A binder that has to hold the outer face of a folded protein faces a problem of competition with water. At the site considered here, on the Cys-tRNA(Pro)/Cys-tRNA(Cys) deacylase from the Terrabacteria group, nonpolar side chains lie among charged ones, spread over helices, a loop and a strand. Covering nonpolar surface is generally favorable, but any polar group covered along with it needs a partner to replace the water it loses. The complexes and the binding outcomes described here all came from computed structure predictions, and none was measured.

The target sequence was: MSKTKIHKTNAMRELDEAGVSYEMSSYPTDGEIGAVHTAQLLGVSPEVIYKTLVLEDGNGGHFVAVIAAQAELDLKKTAAHFGVKHVGLINWKTLREVTGYIRGGCSPLAMKKLFPTVIDENAVLQERIYVSAGVRGTQIVVSPSDLARVVGADFAAVVQQ

The starting design, an 89-residue minibinder, was: MIKKIVVDVSKNPKDEDGNRLSPSFDISDSVVFQQAKKEFLELRKHGVEIVIKFNKEDPYTFEMEFPDATPEQQKVIEEAEKRIEEAMK

Predicted structure:
Amino acid sequence: MSKTKIHKTNAMRELDEAGVSYEMSSYPTDGEIGAVHTAQLLGVSPEVIYKTLVLEDGNGGHFVAVIAAQAELDLKKTAAHFGVKHVGLINWKTLREVTGYIRGGCSPLAMKKLFPTVIDENAVLQERIYVSAGVRGTQIVVSPSDLARVVGADFAAVVQQ
Amino acid sequence: MIKKIVVDVSKNPKDEDGNRLSPSFDISDSVVFQQAKKEFLELRKHGVEIVIKFNKEDPYTFEMEFPDATPEQQKVIEEAEKRIEEAMK
């Protein structure tokens, strides 16, 4: 009987190439809804589950925000951080063309291009966070600082209080 | 007036050609980074807004910027800089 073999995703390969330690954490997909459900399936606090949001400025610019899954992005703070007048969530119909990922499987790692990326500053409170591995049902567990180093991300206050 | 602190974690060992001695480099394992993280958390307690910037082209350094620091906050930022500099030596 063959054990399930976890295939490395491009996100995992980017971490491997940077020499960054990480763990993989997988759960059976069941239609997944929200950070609390994911945290329950993984047996962890929902505070360590991070979502990746892809943003556009309306001028062809794209940006990435990595925030706690239970948090709401502050669009004004985020626009100010990136030095643009406005940002909004990307049209989901263009997500795959822009990033190479589909909804529910968007990793901050290994996108088709390097986009300016911000990780919310509260991630610094966590020793490790969970981000998508680029496929539904698989998370990468990594230090926020190591993630930031790999993608060249900033830490800044970008979530609503 | 400190507007930013440049943190160099490259203190991790290198061979004589400048290559890292460990293929598995975690910035989170750096003593220098851990000191900077400690200072980040302490400065937040004093209400200091901080932006940390990594540069993919120079992955062993990052900058801590203090865009809205008040004159009163400069003293705690100066103390943080001293402790980070000591860790880098």

In the starting model, the binder's second strand paired with the target backbone at F155. Its first helix laid F40 against target E121 and V124, flanked by K37 and R44, while a loop spanning binder residues 24 to 28 reached target residues including S21, D146 and R149. Each round made one swap in the working design, the best sequence found up to that point, and was judged against it.

The first round made the swap E16→I, at a binder loop glutamate that had no lasting contact with the target. This variant was predicted to bind far less tightly than the working design and was discarded. The isoleucine found no steady partner either, and binder K56 lost its contact with target L114. The contacts did not explain so large an effect, although replacing a charged loop residue with a branched, nonpolar one might have altered the binder's own conformation.

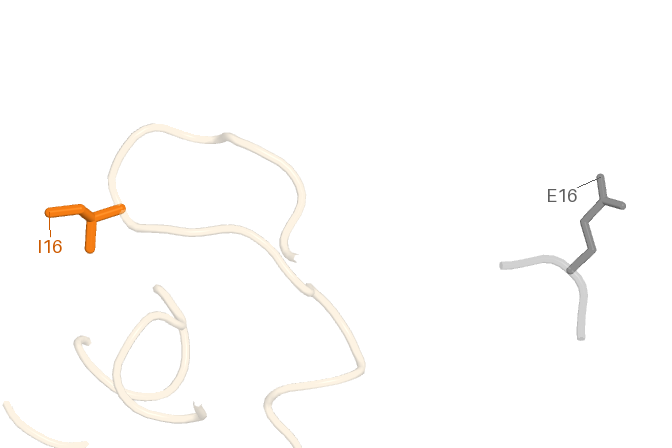
E16→I, with the old binder laid onto the new pose, the old side chain in gray and the new in orange; target residues, blue in the close-ups, are here too distant to be drawn. Each close-up shows one of several predicted models, with close polar atoms joined by dashes; the description keeps to bonds found in a majority of the models.

Next came I52→Y, in the binder's second strand, where isoleucine rested against target F155 and shared a backbone hydrogen bond with it. The computed result was a large loss in affinity. Tyrosine preserved these interactions, but binder R44 lost its packing and salt bridge with target E121, and binder F54 its backbone bond to target A153. The larger ring may have been accommodated at the expense of the surrounding fit.

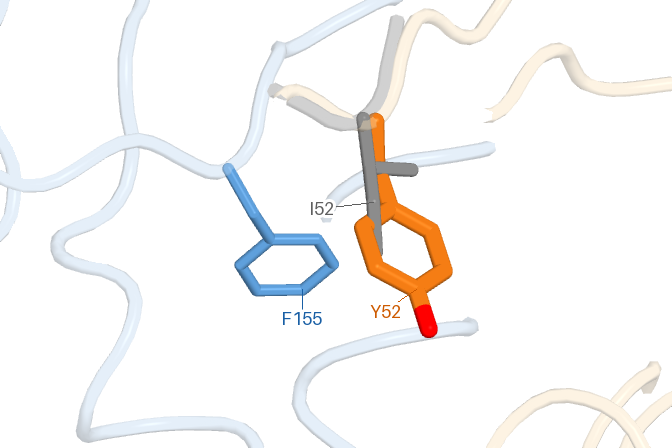
I52→Y beside target F155.

The swap F54→L altered the loop just beyond that strand. The phenylalanine had lain against target A148, R149, G152 and F155, with its backbone bonded to that of A153. The calculations indicated that leucine strongly disfavored complex formation. No reliable binding arrangement emerged, so new contacts could not be assigned. Leucine is also hydrophobic, which suggested that the size or flatness of the ring mattered.

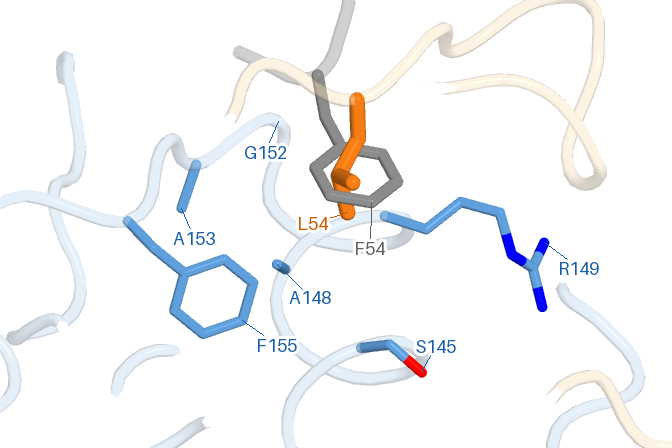
F54→L among target S145, A148, R149, G152, A153 and F155.

In the same binder loop, K56→M replaced a lysine that formed a salt bridge with target E14 and touched L114. The swap was expected to make the binder a much looser partner. Methionine kept L114 and reached target V151 and G152, and binder F54 gained contact with target S145. The salt bridge was gone, however, as were the hydrogen bonds from binder F25 to target R149 and from binder D26 to target S21. The added nonpolar contact apparently did not repay these polar losses.

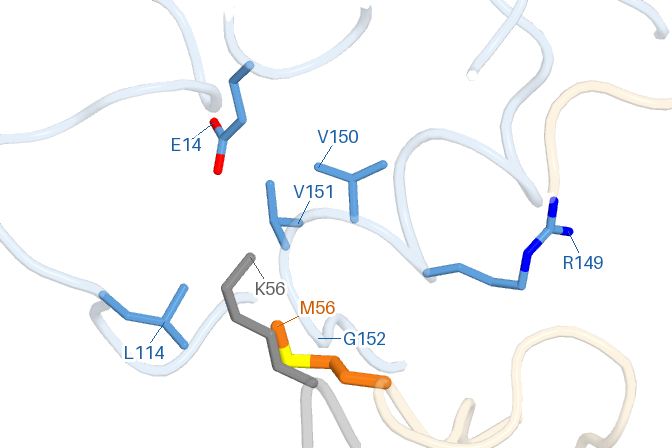
K56→M with target E14, L114, R149, V150, V151 and G152.

The following round, K56→N, put a short, neutral amide in place of that lysine, the partner of target E14 and L114. The swap severely compromised predicted affinity, and the variant could not be placed on the target with confidence. Taken with the methionine result, this suggested that the starting arrangement relied on a positive charge at the end of a long side chain.

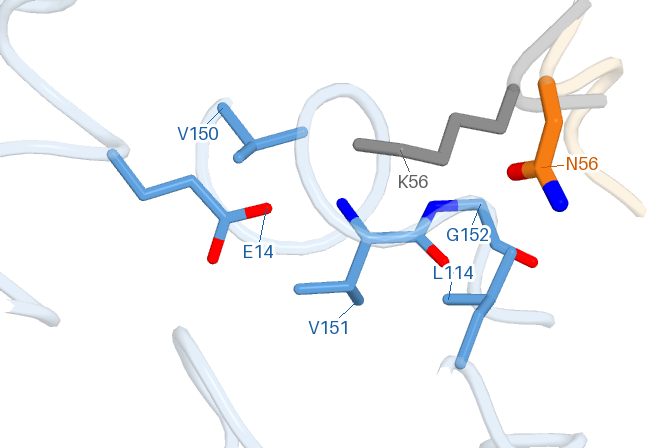
K56→N laid onto the earlier design's pose, with target E14, L114, V150, V151 and G152.

With F54→I, a β-branched side chain replaced the binder ring that covered target A148, R149, G152 and F155. This variant was modelled as binding far less tightly than the working design. Isoleucine still touched A148, R149 and F155, but lacked the G152 contact and the backbone bond to A153. Binder V51 came against target D154, while the hydrogen bonds from binder F25 to target R149 and from binder D26 to target S21 were lost. As with leucine, an aliphatic group seemed a poor substitute for a broad aromatic face.

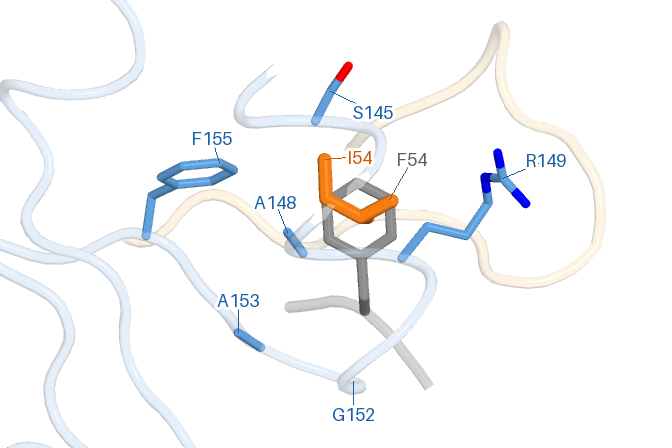
F54→I among target S145, A148, R149, G152, A153 and F155.

The seventh round, still on the starting sequence, introduced S28→F at a binder loop serine that hydrogen-bonded to target D146 through its backbone and side chain. The prediction was a gain in affinity, and this variant became the working design. The binder shifted on the target, and F28 settled against target L125, Q126 and E127 in place of the bonds to D146. Binder F25 lost its bond to target R149, and binder D26 left target S21 for a salt bridge with R128. The shift also brought binder D26 and D29 near the like-charged target E127. Burial of the ring against leucine and the nonpolar stems of its neighbors probably outweighed both that repulsion and the lost hydrogen bonds.

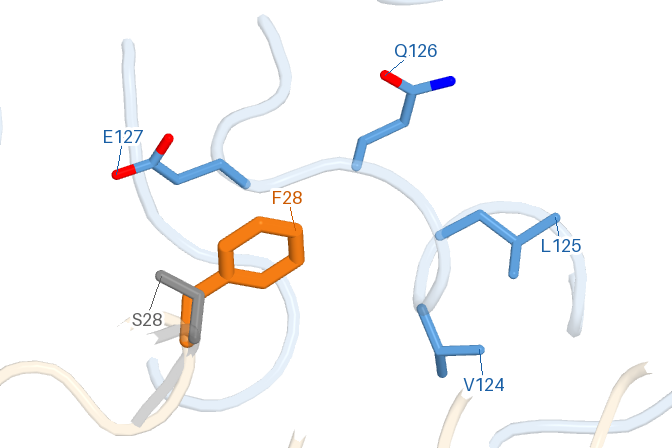
S28→F, with the old binder laid onto the new pose, beside target V124, L125, Q126 and E127.

On this new background, F25→S removed a binder loop ring that no longer touched the target consistently. The calculations indicated that the swap disfavored complex formation, and F25 was retained. Serine made no steady contact either, so the interface offered no explanation. The ring may have helped to shape the loop carrying F28.

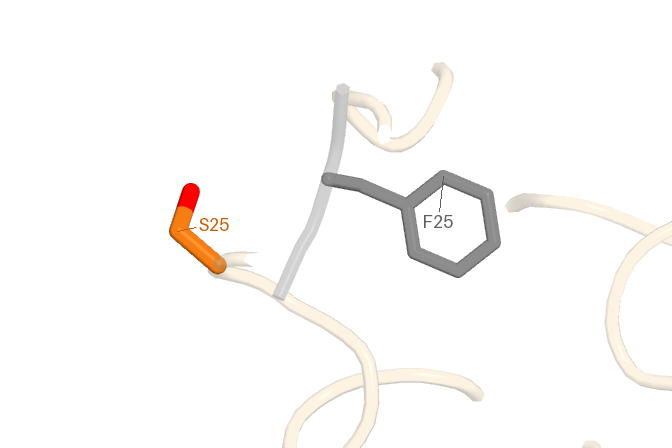
F25→S, with the old binder laid onto the new pose and no target residue near enough to be drawn.

In the binder's first helix, K37→D replaced a lysine that now lay against target L125. The binder was predicted to become a far looser partner, and it found no dependable position on the target. Aspartate lacks the long hydrocarbon stem of lysine and brings negative charge toward an already acidic region. It is also a poorer helix former, and any of these properties could have contributed.

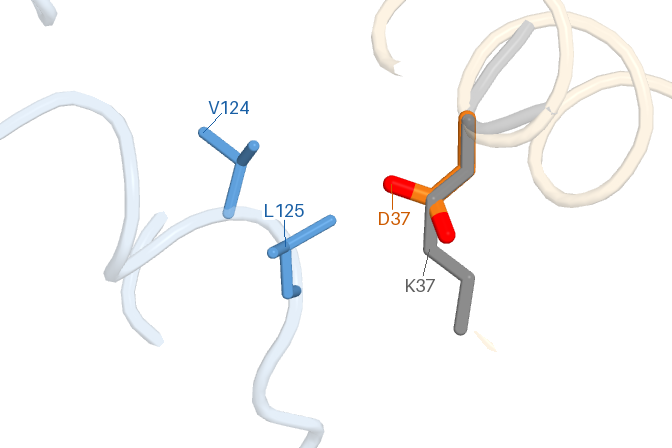
K37→D laid onto the earlier design's pose, with target V124 and L125.

The swap K37→M exchanged the same lysine, resting on target L125, for an uncharged side chain of similar length. It left computed affinity about unchanged, and the working design kept its lysine. Methionine touched target V124 as well as L125. The two swaps together implied that a positive charge was dispensable here, provided that a long side chain could still reach the nonpolar patch.

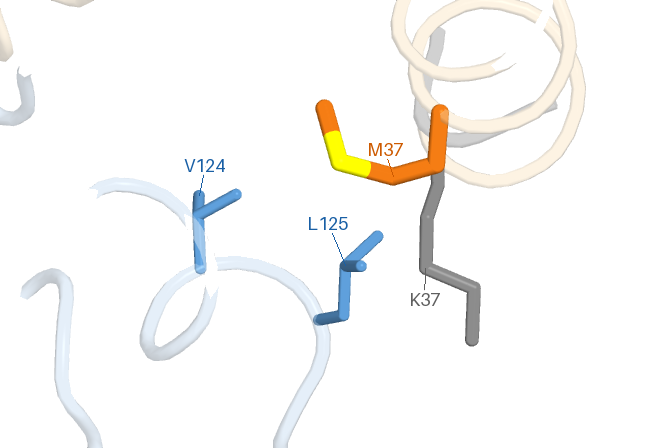
K37→M beside target V124 and L125.

Then F54→Y added a hydroxyl to the binder ring, which in the shifted arrangement touched target S145, R149 and F155. The variant was predicted to bind less tightly than the working design and was set aside. Tyrosine contacted the same residues, leaving the cause unclear, though partial burial of the hydroxyl may have carried a cost. The penalty was milder than with leucine or isoleucine, consistent with a preference for a ring, but those swaps had been made on a different background.

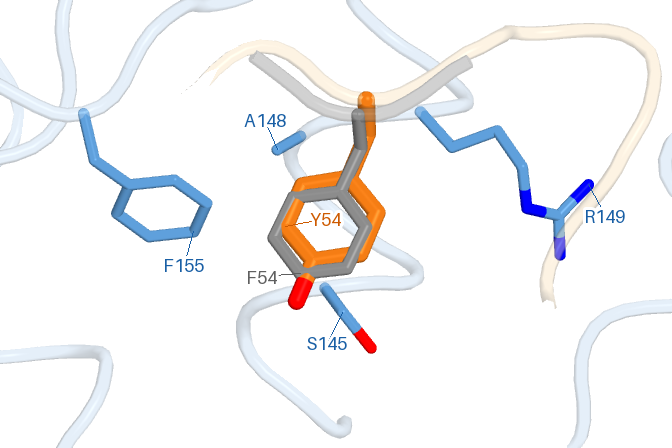
F54→Y among target S145, A148, R149 and F155.

At the adjacent binder loop position, N55→K replaced an asparagine that only grazed target R149. This swap gave a computed gain in affinity and was carried forward alongside F28. Lysine likewise made only glancing contact with R149, but the backbone of binder K56 gained a hydrogen bond to that arginine. The benefit was therefore probably indirect, arising from a small adjustment of the loop.

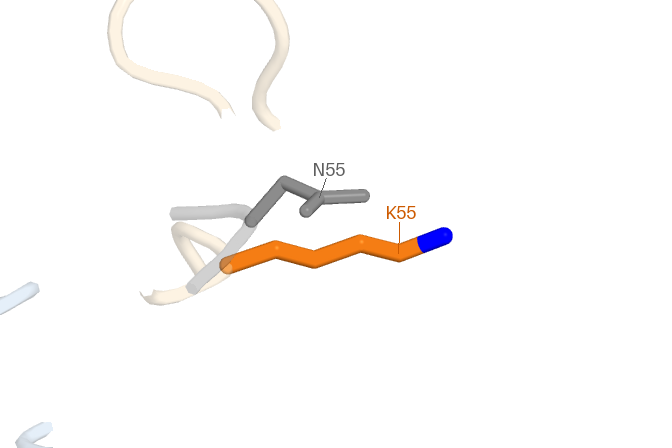
N55→K, with no target residue near enough to be drawn.

The next swap, R44→G, removed an arginine in the binder's first helix that formed a salt bridge with target E121 and a hydrogen bond with N122. According to the calculations, it strongly disfavored complex formation, and no trustworthy arrangement was obtained. Glycine could supply neither side-chain interaction and tends to destabilize helices, so both the interface and the fold may have suffered.

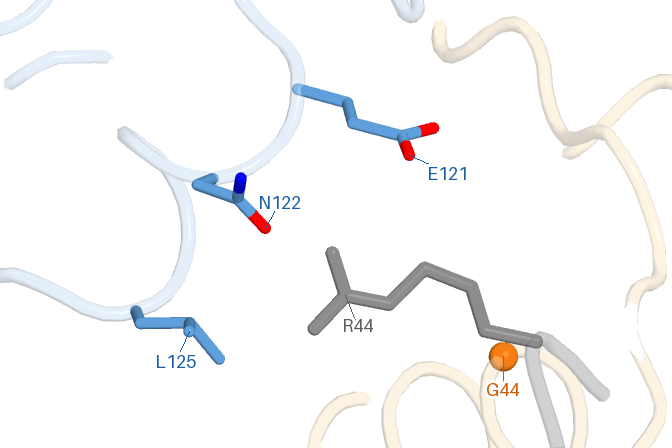
R44→G with target E121, N122 and L125.

With F28→T, a small polar residue replaced the binder ring lying on target L125, Q126 and E127. The modelled binder became a much looser partner. Threonine held no steady contact and the binder moved again, with its K37 leaving target L125 and its F54 gaining target A148. Binder D26 and D29 drew away from target E127, but this relief evidently did not compensate. The result supported the inference that the ring anchored this side of the interface.

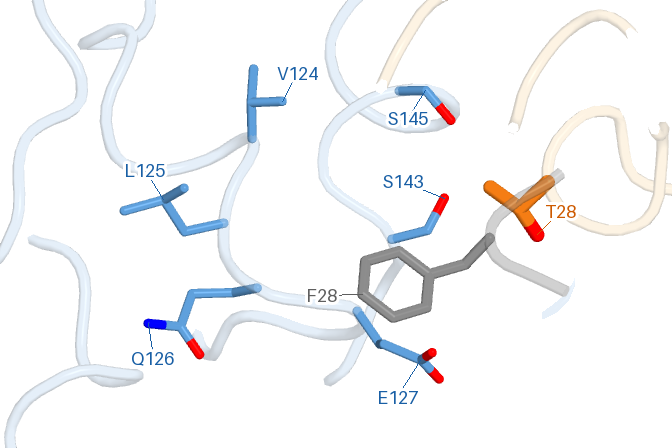
F28→T with target V124, L125, Q126, E127, S143 and S145.

The swap L41→F enlarged a leucine in the binder's first helix that sat against target L125. It greatly compromised predicted affinity, and the binder's placement became uncertain. With binder F28, K37 and F40 already gathered around the same target leucine, there may have been no room for another rigid ring.

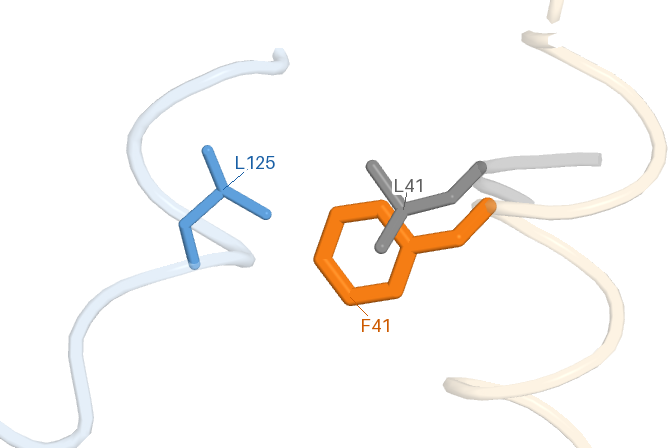
L41→F beside target L125.

The best design overall carried S28→F and N55→K, and was predicted to bind far better than the start, through a confidently modelled interface. Its sequence was: MIKKIVVDVSKNPKDEDGNRLSPSFDIFDSVVFQQAKKEFLELRKHGVEIVIKFKKEDPYTFEMEFPDATPEQQKVIEEAEKRIEEAMK

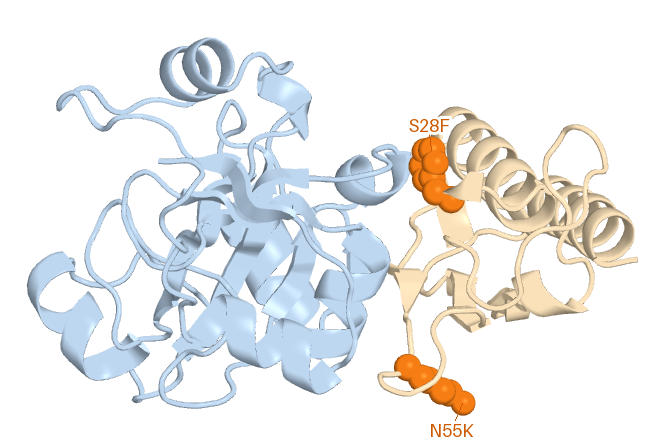
The whole final complex, with the target in pale blue, the binder in pale orange and the side chains that differ from the start as orange spheres.

The predictions favored a binder that covered target V124 and L125 with well-fitted nonpolar groups: phenylalanine at binder position 28, leucine at 41 and a long side chain, lysine or methionine, at 37, together with F40, which was never varied. Around target F155, they favored isoleucine at binder position 52, paired backbone to backbone, and phenylalanine at 54, which also lay against target S145 and R149. Polar contacts bordered these patches, with binder R44 engaging target E121 and N122, the untested binder K53 pairing with target D154, and the backbone of binder K56 bonding to target R149 once position 55 was lysine.

The predictions disfavored extra bulk at binder positions 41 and 52, aliphatic or hydroxylated replacements at 54, small polar residues at 28, aspartate at 37, glycine at 44 and, at least in the starting arrangement, neutral residues at 56. They also favored leaving binder E16 and F25 in place, since the lack of a steady target contact did not make a position free to change.